The binder covers a largely helical surface of the DUF2218 domain-containing protein from Moraxella cuniculi, where basic side chains surround a small hydrophobic patch.

Target sequence: MSQAVITTTDGLRIAKRLTNHWQHKFQISSLGDTGFVVHFPSAEVVLLPSADALQVEIRPVEGGSEPMDLAKLQSVVASHIDRMAGEVFDYQWHDA

Starting antibody Fv: VH: EVQLVESGGGLVQPGKSLKLSCEASGFSISNSEMHWVRQAPGRGLESVAYITNIGGFTKYADAVKGRFTVSRDNAKNLLFLQMNILKSEDTAMYYCAREYLTLLYWGQGTMVTVSS VL: DIQMTQSPSSLPASLGDRVTINCQASQDDFNLVNWYQQKPGKAPKLLIYYTKKLEDGVPSRFSGSGSGRDSSFTISSLESEDIGSYYCQQDGFDLYTFGPGTKLEIK

This is the structural model for those sequences.
């Protein structure tokens, strides 16, 4: 599992924009009232907004159809979050 | 290994139809967004169409809307491009491409020549 | 959709030269510019993704950089097998968009 927390007061809007952008590319699941899970072939990307942050988790999927490429997954998620936000964040990924 | 092999190109008269195929191996197209990109002789790359893995949603370049239809057969791992009412401007190498993590990985292409 | 410009359109260079190709998007690229190489008679091949990341198996003489709307692609020391056309690309809101290409030639 890999995760990052970015500081923003706009986390819910960013998550909604991103999942709307990806809704035809990936399956999207809700997680509670404000969270989302984006289902990649090899991983689940969990978006957890709060009042002052957006938490991002990359969880491997057992029995996935593709091998997990963590470096590409981190890059694709970070770049698309930045695009939806209209600003570039600093991602401090913590790998487990 | 991931491979894409296009076929069905050839010489065709204006106003006629042609159907291109792309056979994928090493991955399931049902899990990937798939693209058609073309390149006229001596020219640059131009996106033509794509089809999503969810719900079969499709998008087309303005130049081909209403004339071209992208489709897939997930059971056979095939992508298709039906091209109707062909014009000389459609003359190009047509590439099938797999989208993986938003990045494109290409087949070798099939040539379509539209000439009277 | 996003429009891409690319310069130069044609680039004669000598073996061993440092070669730089520039690309500009009509909107901020946010590290989403990819670079494809097309050798003569071949399909395009991904070299650089997300502005600066090197694709697996691509020689380290290739690199990318950028900020805002501007990005660049560099070959640190040109080799004869680098002849071909180079395209920047960005995922659009509908379709993927490509720069018009740069034809790299050995002079």
């Amino acid at each position: 599992m890999s995760q990052a927390v970015i500081t923003t007061t706009d986390g819910l809007r960013i998550a909604k924009r991103l999942t709307n952008h990806w809704q035809h590319k990936f399956q999207i699941s809700s997680l509670g009232d404000t969270g989302f899970v984006v289902h990649f072939p090899s991983a689940e990307v969990v978006l957890l907004p709060s009042a002052d942050a957006l938490q991002v988790e990359i969880r491997p999927v057992e029995g996935g159809s593709e091998p997990m490429d963590l470096a590409k997954l981190q890059s694709v998620v970070a770049s698309h979050i930045d695009r939806m936000a209209g600003e570039v964040f600093d991602y401090q990924w913590h790998d487990a | 290994e991931v491979q894409l092999v296009e076929s069905g190109g050839g010489l065709v008269q204006p106003g006629k139809s042609l159907k291109l195929s792309c056979e994928a191996s090493g991955f399931s197209i049902s899990n990937s967004e798939m693209h058609w990109v073309r390149q006229a002789p001596g020219r640059g790359l131009e996106s033509v169409a794509y089809i999503t893995n969810i719900g079969g949603f499709t998008k087309y370049a303005d130049a081909v809307k209403g004339r071209f239809t992208v489709s897939r057969d997930n059971a056979k791992n095939l992508l298709f491009l039906q091209m109707n009412i062909l014009k000389s401007e459609d003359t190009a190498m047509y590439y099938c491409a797999r989208e993986y993590l938003t990045l494109l990985y290409w087949g070798q292409g099939t040539m379509v020549t539209v000439s009277s | 959709d996003i429009q891409m410009t690319q310069s130069p359109s044609s680039l004669p260079a000598s073996l061993g030269d440092r070669v730089t190709i520039n690309c500009q998007a009509s909107q901020d690229d946010f590290n989403l510019v990819n670079w494809y190489q097309q050798k003569p008679g071949k399909a395009p091949k991904l070299l650089i993704y997300y502005t600066k990341k090197l694709e697996d198996g691509v020689p380290s003489r290739f690199s990318g950089s950028g900020s805002g709307r501007d990005s660049s692609f560099t070959i640190s020391s040109l080799e004869s097998e680098d002849i071909g056309s180079y395209y920047c690309q960005q995922d659009g809101f509908d379709l993927y968009t490509f720069g018009p290409g740069t034809k790299l030639e050995i002079k």

Numbering is sequential along each chain. Every structure and binding effect described here is a computational prediction, not a measurement.

At the start, heavy-chain CDR-H1 and CDR-H2 meet target His24 and Lys25, while CDR-H3 reaches target Phe40, Lys72 and Leu73. The light chain follows the target helix from Lys72 to Arg83. Each mutant is built on and compared with the reference, the best design so far.

## Mutant 1

Heavy-chain Ile54→Leu has a predicted consequence for complex formation: a loss. Isoleucine lies against target His24, Phe26 and Gln27 and shares a backbone hydrogen bond with His24. Leucine holds no steady contact, and heavy-chain Glu33, Thr52 and Asn53 lose contacts too. Moving the side-chain branch probably unsettles the loop. The starting design remains the reference.

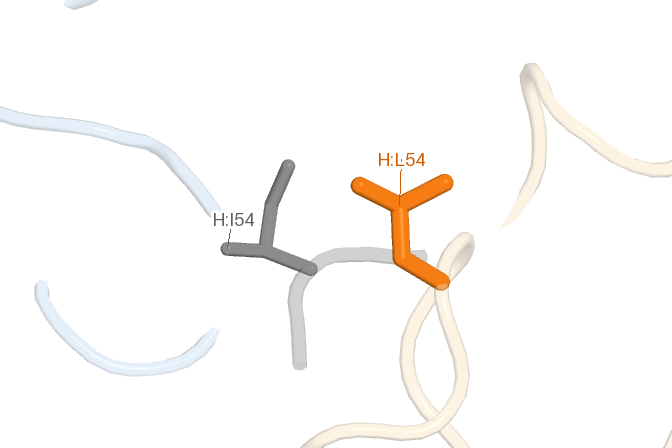
Heavy-chain Ile54→Leu, with the old binder overlaid on the new pose, the old side chain gray and the new orange; target residues, blue in other close-ups, are too distant to draw. Here and below, any dashes link polar atoms that lie close in one sampled model; some don't hold up in repeat predictions, and the text doesn't count them.

## Mutant 2

Heavy-chain Leu101→Val and Tyr105→Glu with light-chain Leu32→Ile and Gly92→Leu appear severely detrimental to predicted binding. In the reference, heavy-chain Leu101 covers the hydrophobic patch and heavy-chain Tyr105 hydrogen-bonds to target Lys72. The mutant cannot be placed reliably, so its contacts cannot identify a cause.

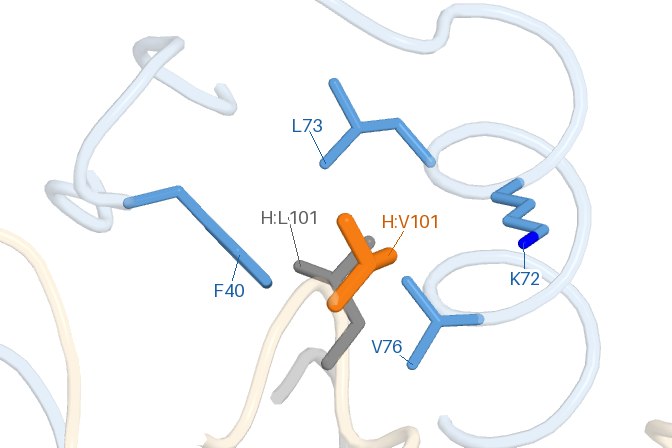
Heavy-chain Leu101→Val with target Phe40, Lys72, Leu73 and Val76.

## Mutant 3

With heavy-chain Glu33→Asp, modelled association is strongly favored over the reference. Glutamate forms a salt bridge with target Lys25, which the shorter aspartate only grazes here. Heavy-chain Glu99 now packs against that lysine, heavy-chain Tyr100 meets target Lys72, and light-chain Asp28 pairs with target Arg83, while CDR-H2 sheds some contacts. The shorter acid may let the whole Fv settle differently. This becomes the reference.

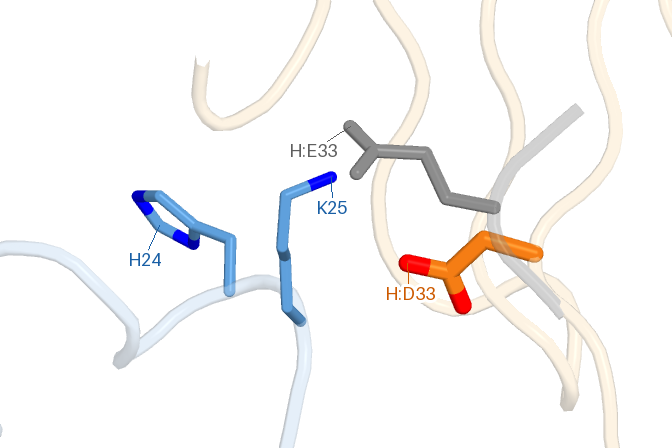
Heavy-chain Glu33→Asp with target His24 and Lys25.

## Mutant 4

Once heavy-chain Asn53→Arg and Phe57→Tyr and light-chain Leu32→Ile and Lys53→Asn are introduced, the Fv is predicted to bind more tightly. Heavy-chain Asn53 has no stable partner, whereas the longer arginine hydrogen-bonds to the backbone of target His39 and rests on Pro41. The other mutated positions keep their contacts. The added reach plausibly helps, though it is not tested alone. All four mutations carry forward.

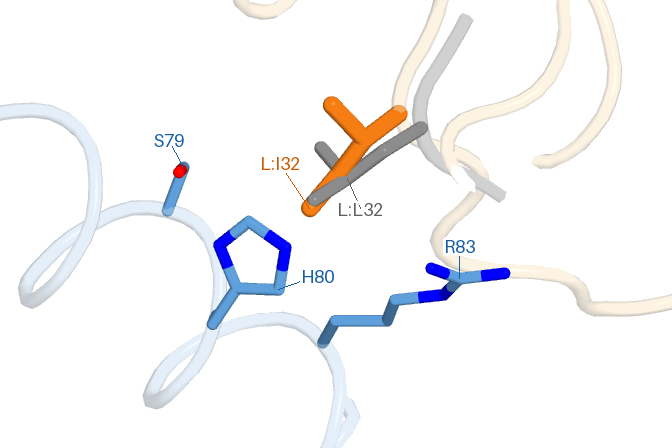
Light-chain Leu32→Ile with target Ser79, His80 and Arg83.

## Mutant 5

For heavy-chain Leu104→Gln, the computed effect on complex formation is a large loss. Neither side chain steadily contacts the target, yet the pose shifts and heavy-chain Leu103 leaves target Lys72. The leucine may support CDR-H3 in a way that a polar amide cannot. The reference stands.

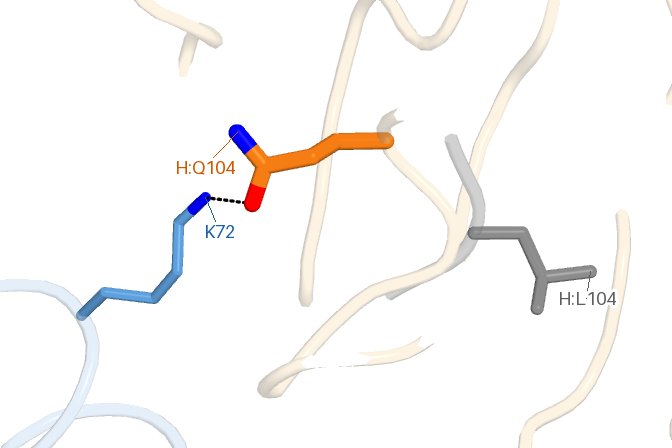
Heavy-chain Leu104→Gln with target Lys72, the old binder overlaid on the new pose.

## Mutant 6

Heavy-chain Asp33→Tyr and Leu101→Trp with light-chain Phe30→Asn and Tyr49→Trp look highly detrimental to modelled binding. In the current reference, heavy-chain Asp33 does form a salt bridge with target Lys25, and light-chain Phe30 covers target Arg83 and the following loop. Removing that charge and ring while adding bulk elsewhere could be responsible, but no trustworthy pose emerges to check this.

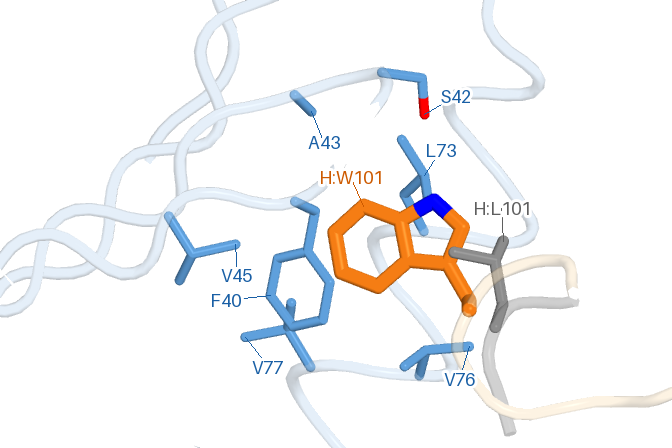
Heavy-chain Leu101→Trp with target residues including Phe40, Ser42, Leu73 and Val76.

## Mutant 7

For the Fv carrying heavy-chain Gly55→Arg, Tyr100→Leu and Leu101→Tyr with light-chain Asp29→Ile, predicted association is favored over the reference. Heavy-chain Tyr101 keeps leucine's packing against target Lys72 and Leu73, trades Phe40 for Asp69, and hydrogen-bonds to Ser42 and the Asp69 backbone. A hydroxyl-tipped ring seems suited to this hydrophobic patch with its polar rim. The other new residues make little or no contact, but may contribute indirectly. All four enter the reference.

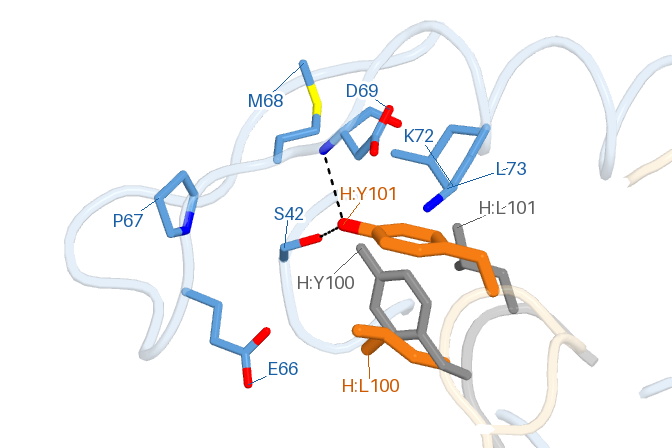
Heavy-chain Leu101→Tyr and Tyr100→Leu with target residues including Ser42, Asp69, Lys72 and Leu73.

## Mutant 8

With heavy-chain Thr102→Tyr and light-chain Ile32→Phe, Tyr50→Trp and Glu55→Asp in place, the Fv is expected to bind far more loosely. Heavy-chain Tyr102 gains target Trp22, Lys25 and His80, but light-chain Trp50 loses target Ser79 and His80, and heavy-chain hydrogen bonds to target His24 and Ser42 disappear. Three enlarged side chains may crowd the same helix.

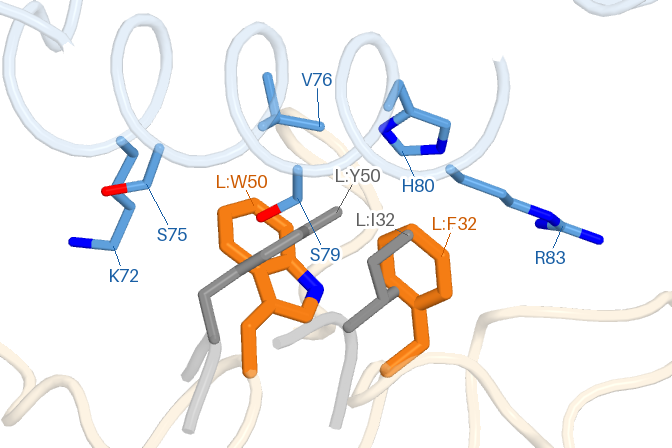
Light-chain Tyr50→Trp and Ile32→Phe along the target helix from Lys72 to Arg83.

## Mutant 9

Heavy-chain Ile54→Met and Tyr101→Glu with light-chain Phe30→Met and Phe93→Leu bring a large predicted loss in complex formation. Heavy-chain Glu101 still bonds to target Ser42 but gives up Asp69 and Lys72, and light-chain Leu93 loses the ring's contact with target Arg83. A carboxylate probably sits poorly near target Leu73 and Asp69, though its share of the loss is unknown.

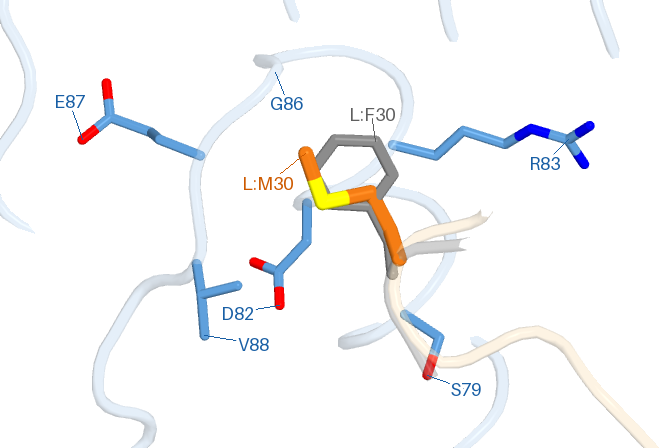
Light-chain Phe30→Met with target residues including Asp82, Arg83, Gly86 and Glu87.

## Mutant 10

Heavy-chain Arg98→Val, Leu100→Phe and Leu103→Val with light-chain Tyr50→Met appear detrimental to computed binding. The valines, presumably too short, lose the salt bridge to target Glu66 and the packing against Lys72. Light-chain Met50 misses target Ser79, and heavy-chain Phe100 finds no partner to compensate.

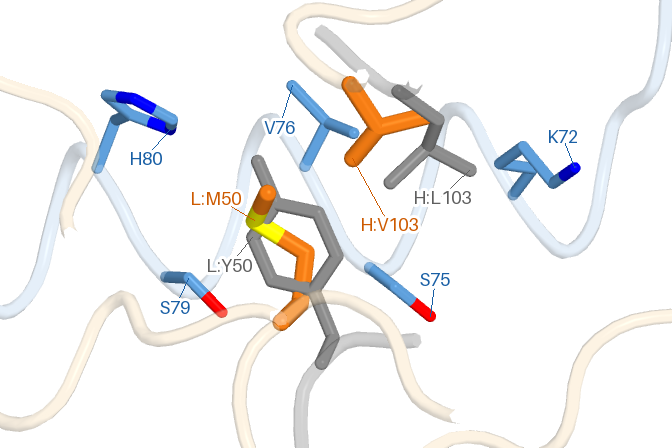
Light-chain Tyr50→Met and heavy-chain Leu103→Val with target Lys72, Ser75, Val76, Ser79 and His80.

## Mutant 11

With light-chain Tyr50→Asp, modelled association is disfavored relative to the reference. Tyrosine spreads across target Ser75, Val76, Ser79 and His80. Aspartate hydrogen-bonds to both serines and the valine backbone but packs only against Ser75, and heavy-chain Thr102 also leaves target Val76. The new polar bonds apparently do not repay the lost aromatic coverage.

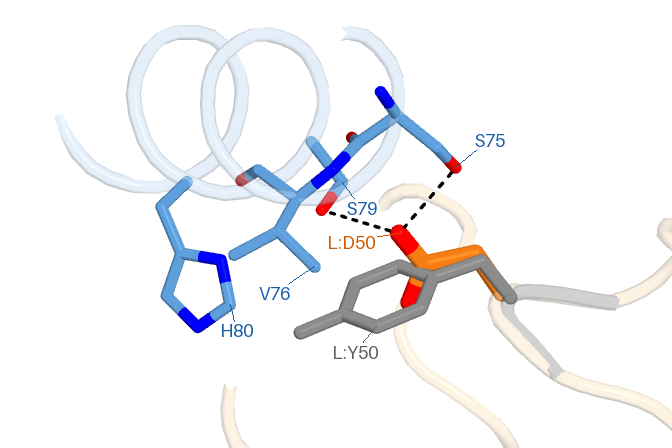
Light-chain Tyr50→Asp with target Ser75, Val76, Ser79 and His80.

## Mutant 12

Once heavy-chain Ile54→Val and Tyr101→Asn and light-chain Asn53→Arg and Glu55→Val are made, predicted binding is much looser. Heavy-chain Asn101 only skims the patch that tyrosine fills, and light-chain Val55 cannot keep the salt bridge to target Lys72. These losses likely outweigh a new hydrogen bond from light-chain Arg53 to target Ser75. Heavy-chain Val54 packs as isoleucine does.

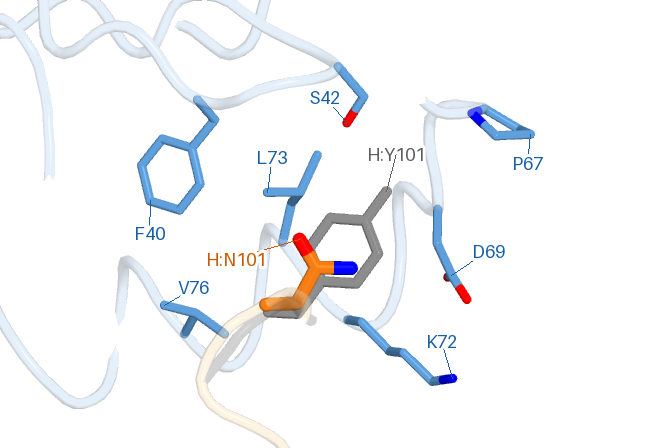
Heavy-chain Tyr101→Asn with target residues including Ser42, Asp69, Lys72 and Leu73.

## Mutant 13

For light-chain Phe30→His, Ile32→Phe, Tyr49→Arg and Tyr50→Ile, the computed consequence is a large loss in complex formation. The original residues line the target helix from Lys72 to Arg83. An arginine near target Lys72 could be repelled, but the mutant's placement is too uncertain to support an explanation.

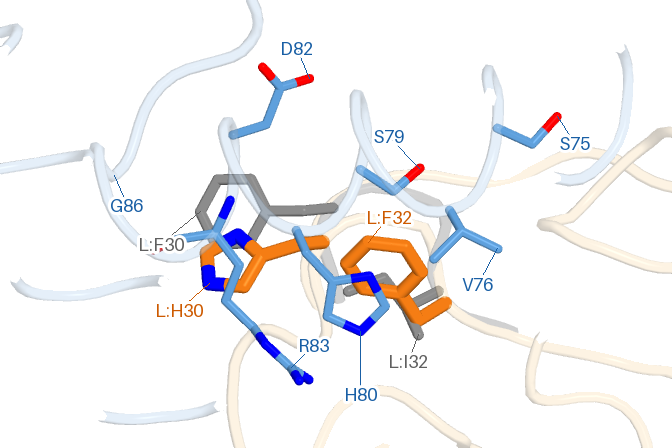
Light-chain Phe30→His and Ile32→Phe, overlaid on the reference pose, with target residues including Ser79, His80 and Arg83.

## Mutant 14

Heavy-chain Asn31→Trp and Arg53→Pro with light-chain Phe30→Lys and Gln90→Tyr appear very detrimental to predicted binding. Proline forfeits arginine's hold on target His39 and Pro41, and lysine loses phenylalanine's contacts with target Ser79, Asp82 and Glu87. Tryptophan gains target Pro41 and tyrosine bonds to target Arg83, apparently too little to compensate.

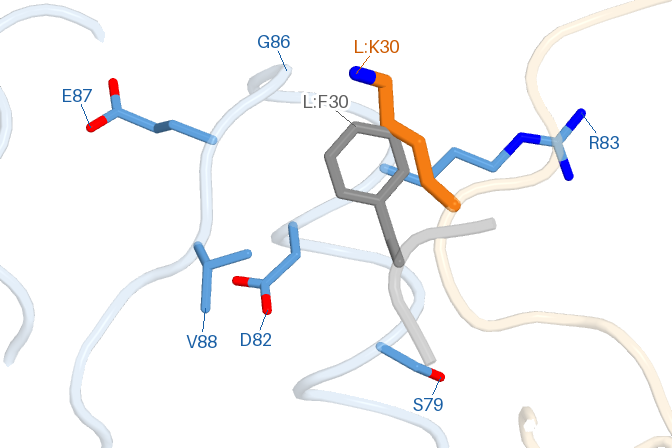
Light-chain Phe30→Lys with target residues including Ser79, Asp82, Arg83 and Glu87.

## Mutant 15

For the Fv carrying light-chain Phe30→Tyr, computed association is on par with the reference. Tyrosine preserves the backbone hydrogen bond to target Ser79 and the packing against Asp82, Arg83, Gly86 and Glu87, and adds Val88. The shared ring seems to do the work, with the hydroxyl simply tolerated. The reference keeps phenylalanine.

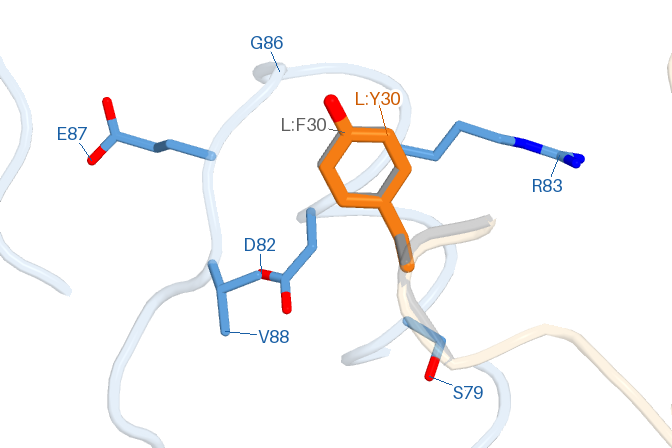
Light-chain Phe30→Tyr with target Ser79, Asp82, Arg83 and Gly86 to Val88.

## Mutant 16

With heavy-chain Tyr105→Trp and light-chain Phe30→Tyr, Ile32→Leu and Glu55→Asp installed, the Fv is predicted to bind far more loosely. Tryptophan replaces a hydrogen bond to target Lys72 with packing, and light-chain Tyr30 covers less than it does alone. Light-chain Asp91, though unmutated, loses its bonds to target His80 and Arg83. Conservative changes may together disturb the fit along the helix.

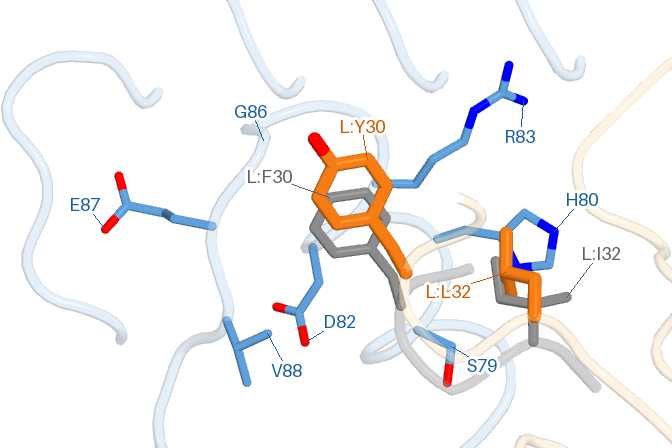
Light-chain Phe30→Tyr and Ile32→Leu with target residues including Ser79, His80 and Arg83.

## Mutant 17

Light-chain Ile32→Pro yields a modelled loss in complex formation. Proline retains target Ser79 and Arg83 but loses His80. Light-chain Asn31 picks up target Arg83, while light-chain Gly92 loses its backbone bond to that residue. The compact, rigid ring may both shorten the reach and reshape CDR-L1.

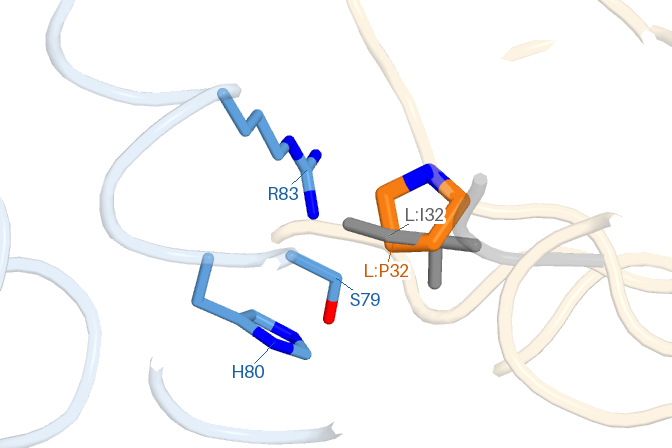
Light-chain Ile32→Pro with target Ser79, His80 and Arg83.

## Mutant 18

Heavy-chain Tyr105→Leu with light-chain Phe30→His, Ile32→Pro and Asn53→Val looks strongly detrimental to predicted binding. Leucine lacks the hydroxyl that can bond to target Lys72 and makes no lasting contact. Histidine reaches target Arg17 and Met84 but abandons Asp82, Gly86 and Glu87. Both changes may add to the cost that proline shows alone.

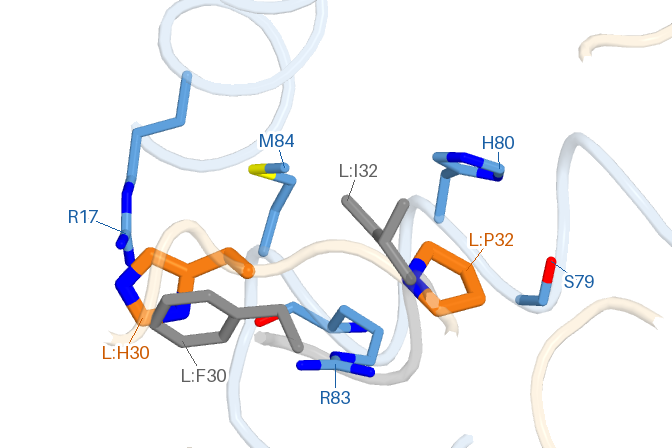
Light-chain Phe30→His and Ile32→Pro with target Arg17, Ser79, His80, Arg83 and Met84, the old binder overlaid on the new pose.

## What the predictions favor

The best design is mutant 7, predicted to bind far better than the start, with a confidently modelled interface. It carries heavy-chain Glu33→Asp, Asn53→Arg, Gly55→Arg, Phe57→Tyr, Tyr100→Leu and Leu101→Tyr, and light-chain Asp29→Ile, Leu32→Ile and Lys53→Asn.

Final sequence: VH: EVQLVESGGGLVQPGKSLKLSCEASGFSISNSDMHWVRQAPGRGLESVAYITRIRGYTKYADAVKGRFTVSRDNAKNLLFLQMNILKSEDTAMYYCARELYTLLYWGQGTMVTVSS VL: DIQMTQSPSSLPASLGDRVTINCQASQDIFNIVNWYQQKPGKAPKLLIYYTKNLEDGVPSRFSGSGSGRDSSFTISSLESEDIGSYYCQQDGFDLYTFGPGTKLEIK

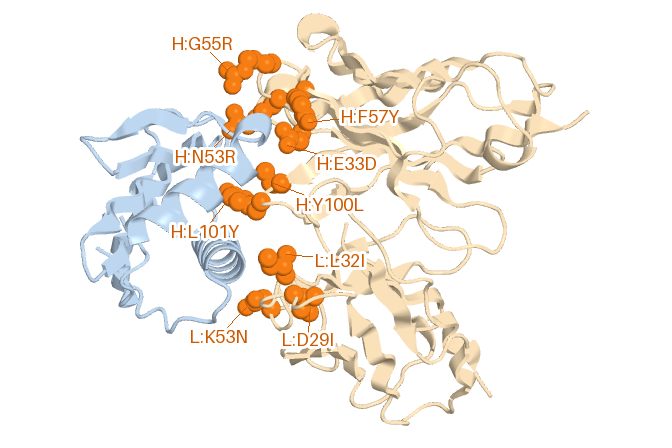
The final complex, with the target pale blue, the binder pale orange and side chains that differ from the start as orange spheres.

The predictions favor acidic partners for the target's basic residues: heavy-chain Asp33 and Glu99 for Lys25, light-chain Glu55 for Lys72, and light-chain Asp91 for Arg83. The shorter acid at heavy-chain 33 is the only gain traced to a single mutation. Combined mutations suggest tyrosine at heavy-chain 101 for the hydrophobic patch and at 105 for target Lys72, and long arginines at heavy-chain 53 and 98 to reach target His39 and Glu66.

Along the target helix, the models prefer phenylalanine or tyrosine at light-chain 30, a branched aliphatic residue at 32 and tyrosine at 50. They also favor keeping heavy-chain Ile54 and Leu104, which probably help shape their loops. They disfavor trading aromatic coverage for small polar groups, placing proline at light-chain 32, and enlarging several helix-facing side chains at once.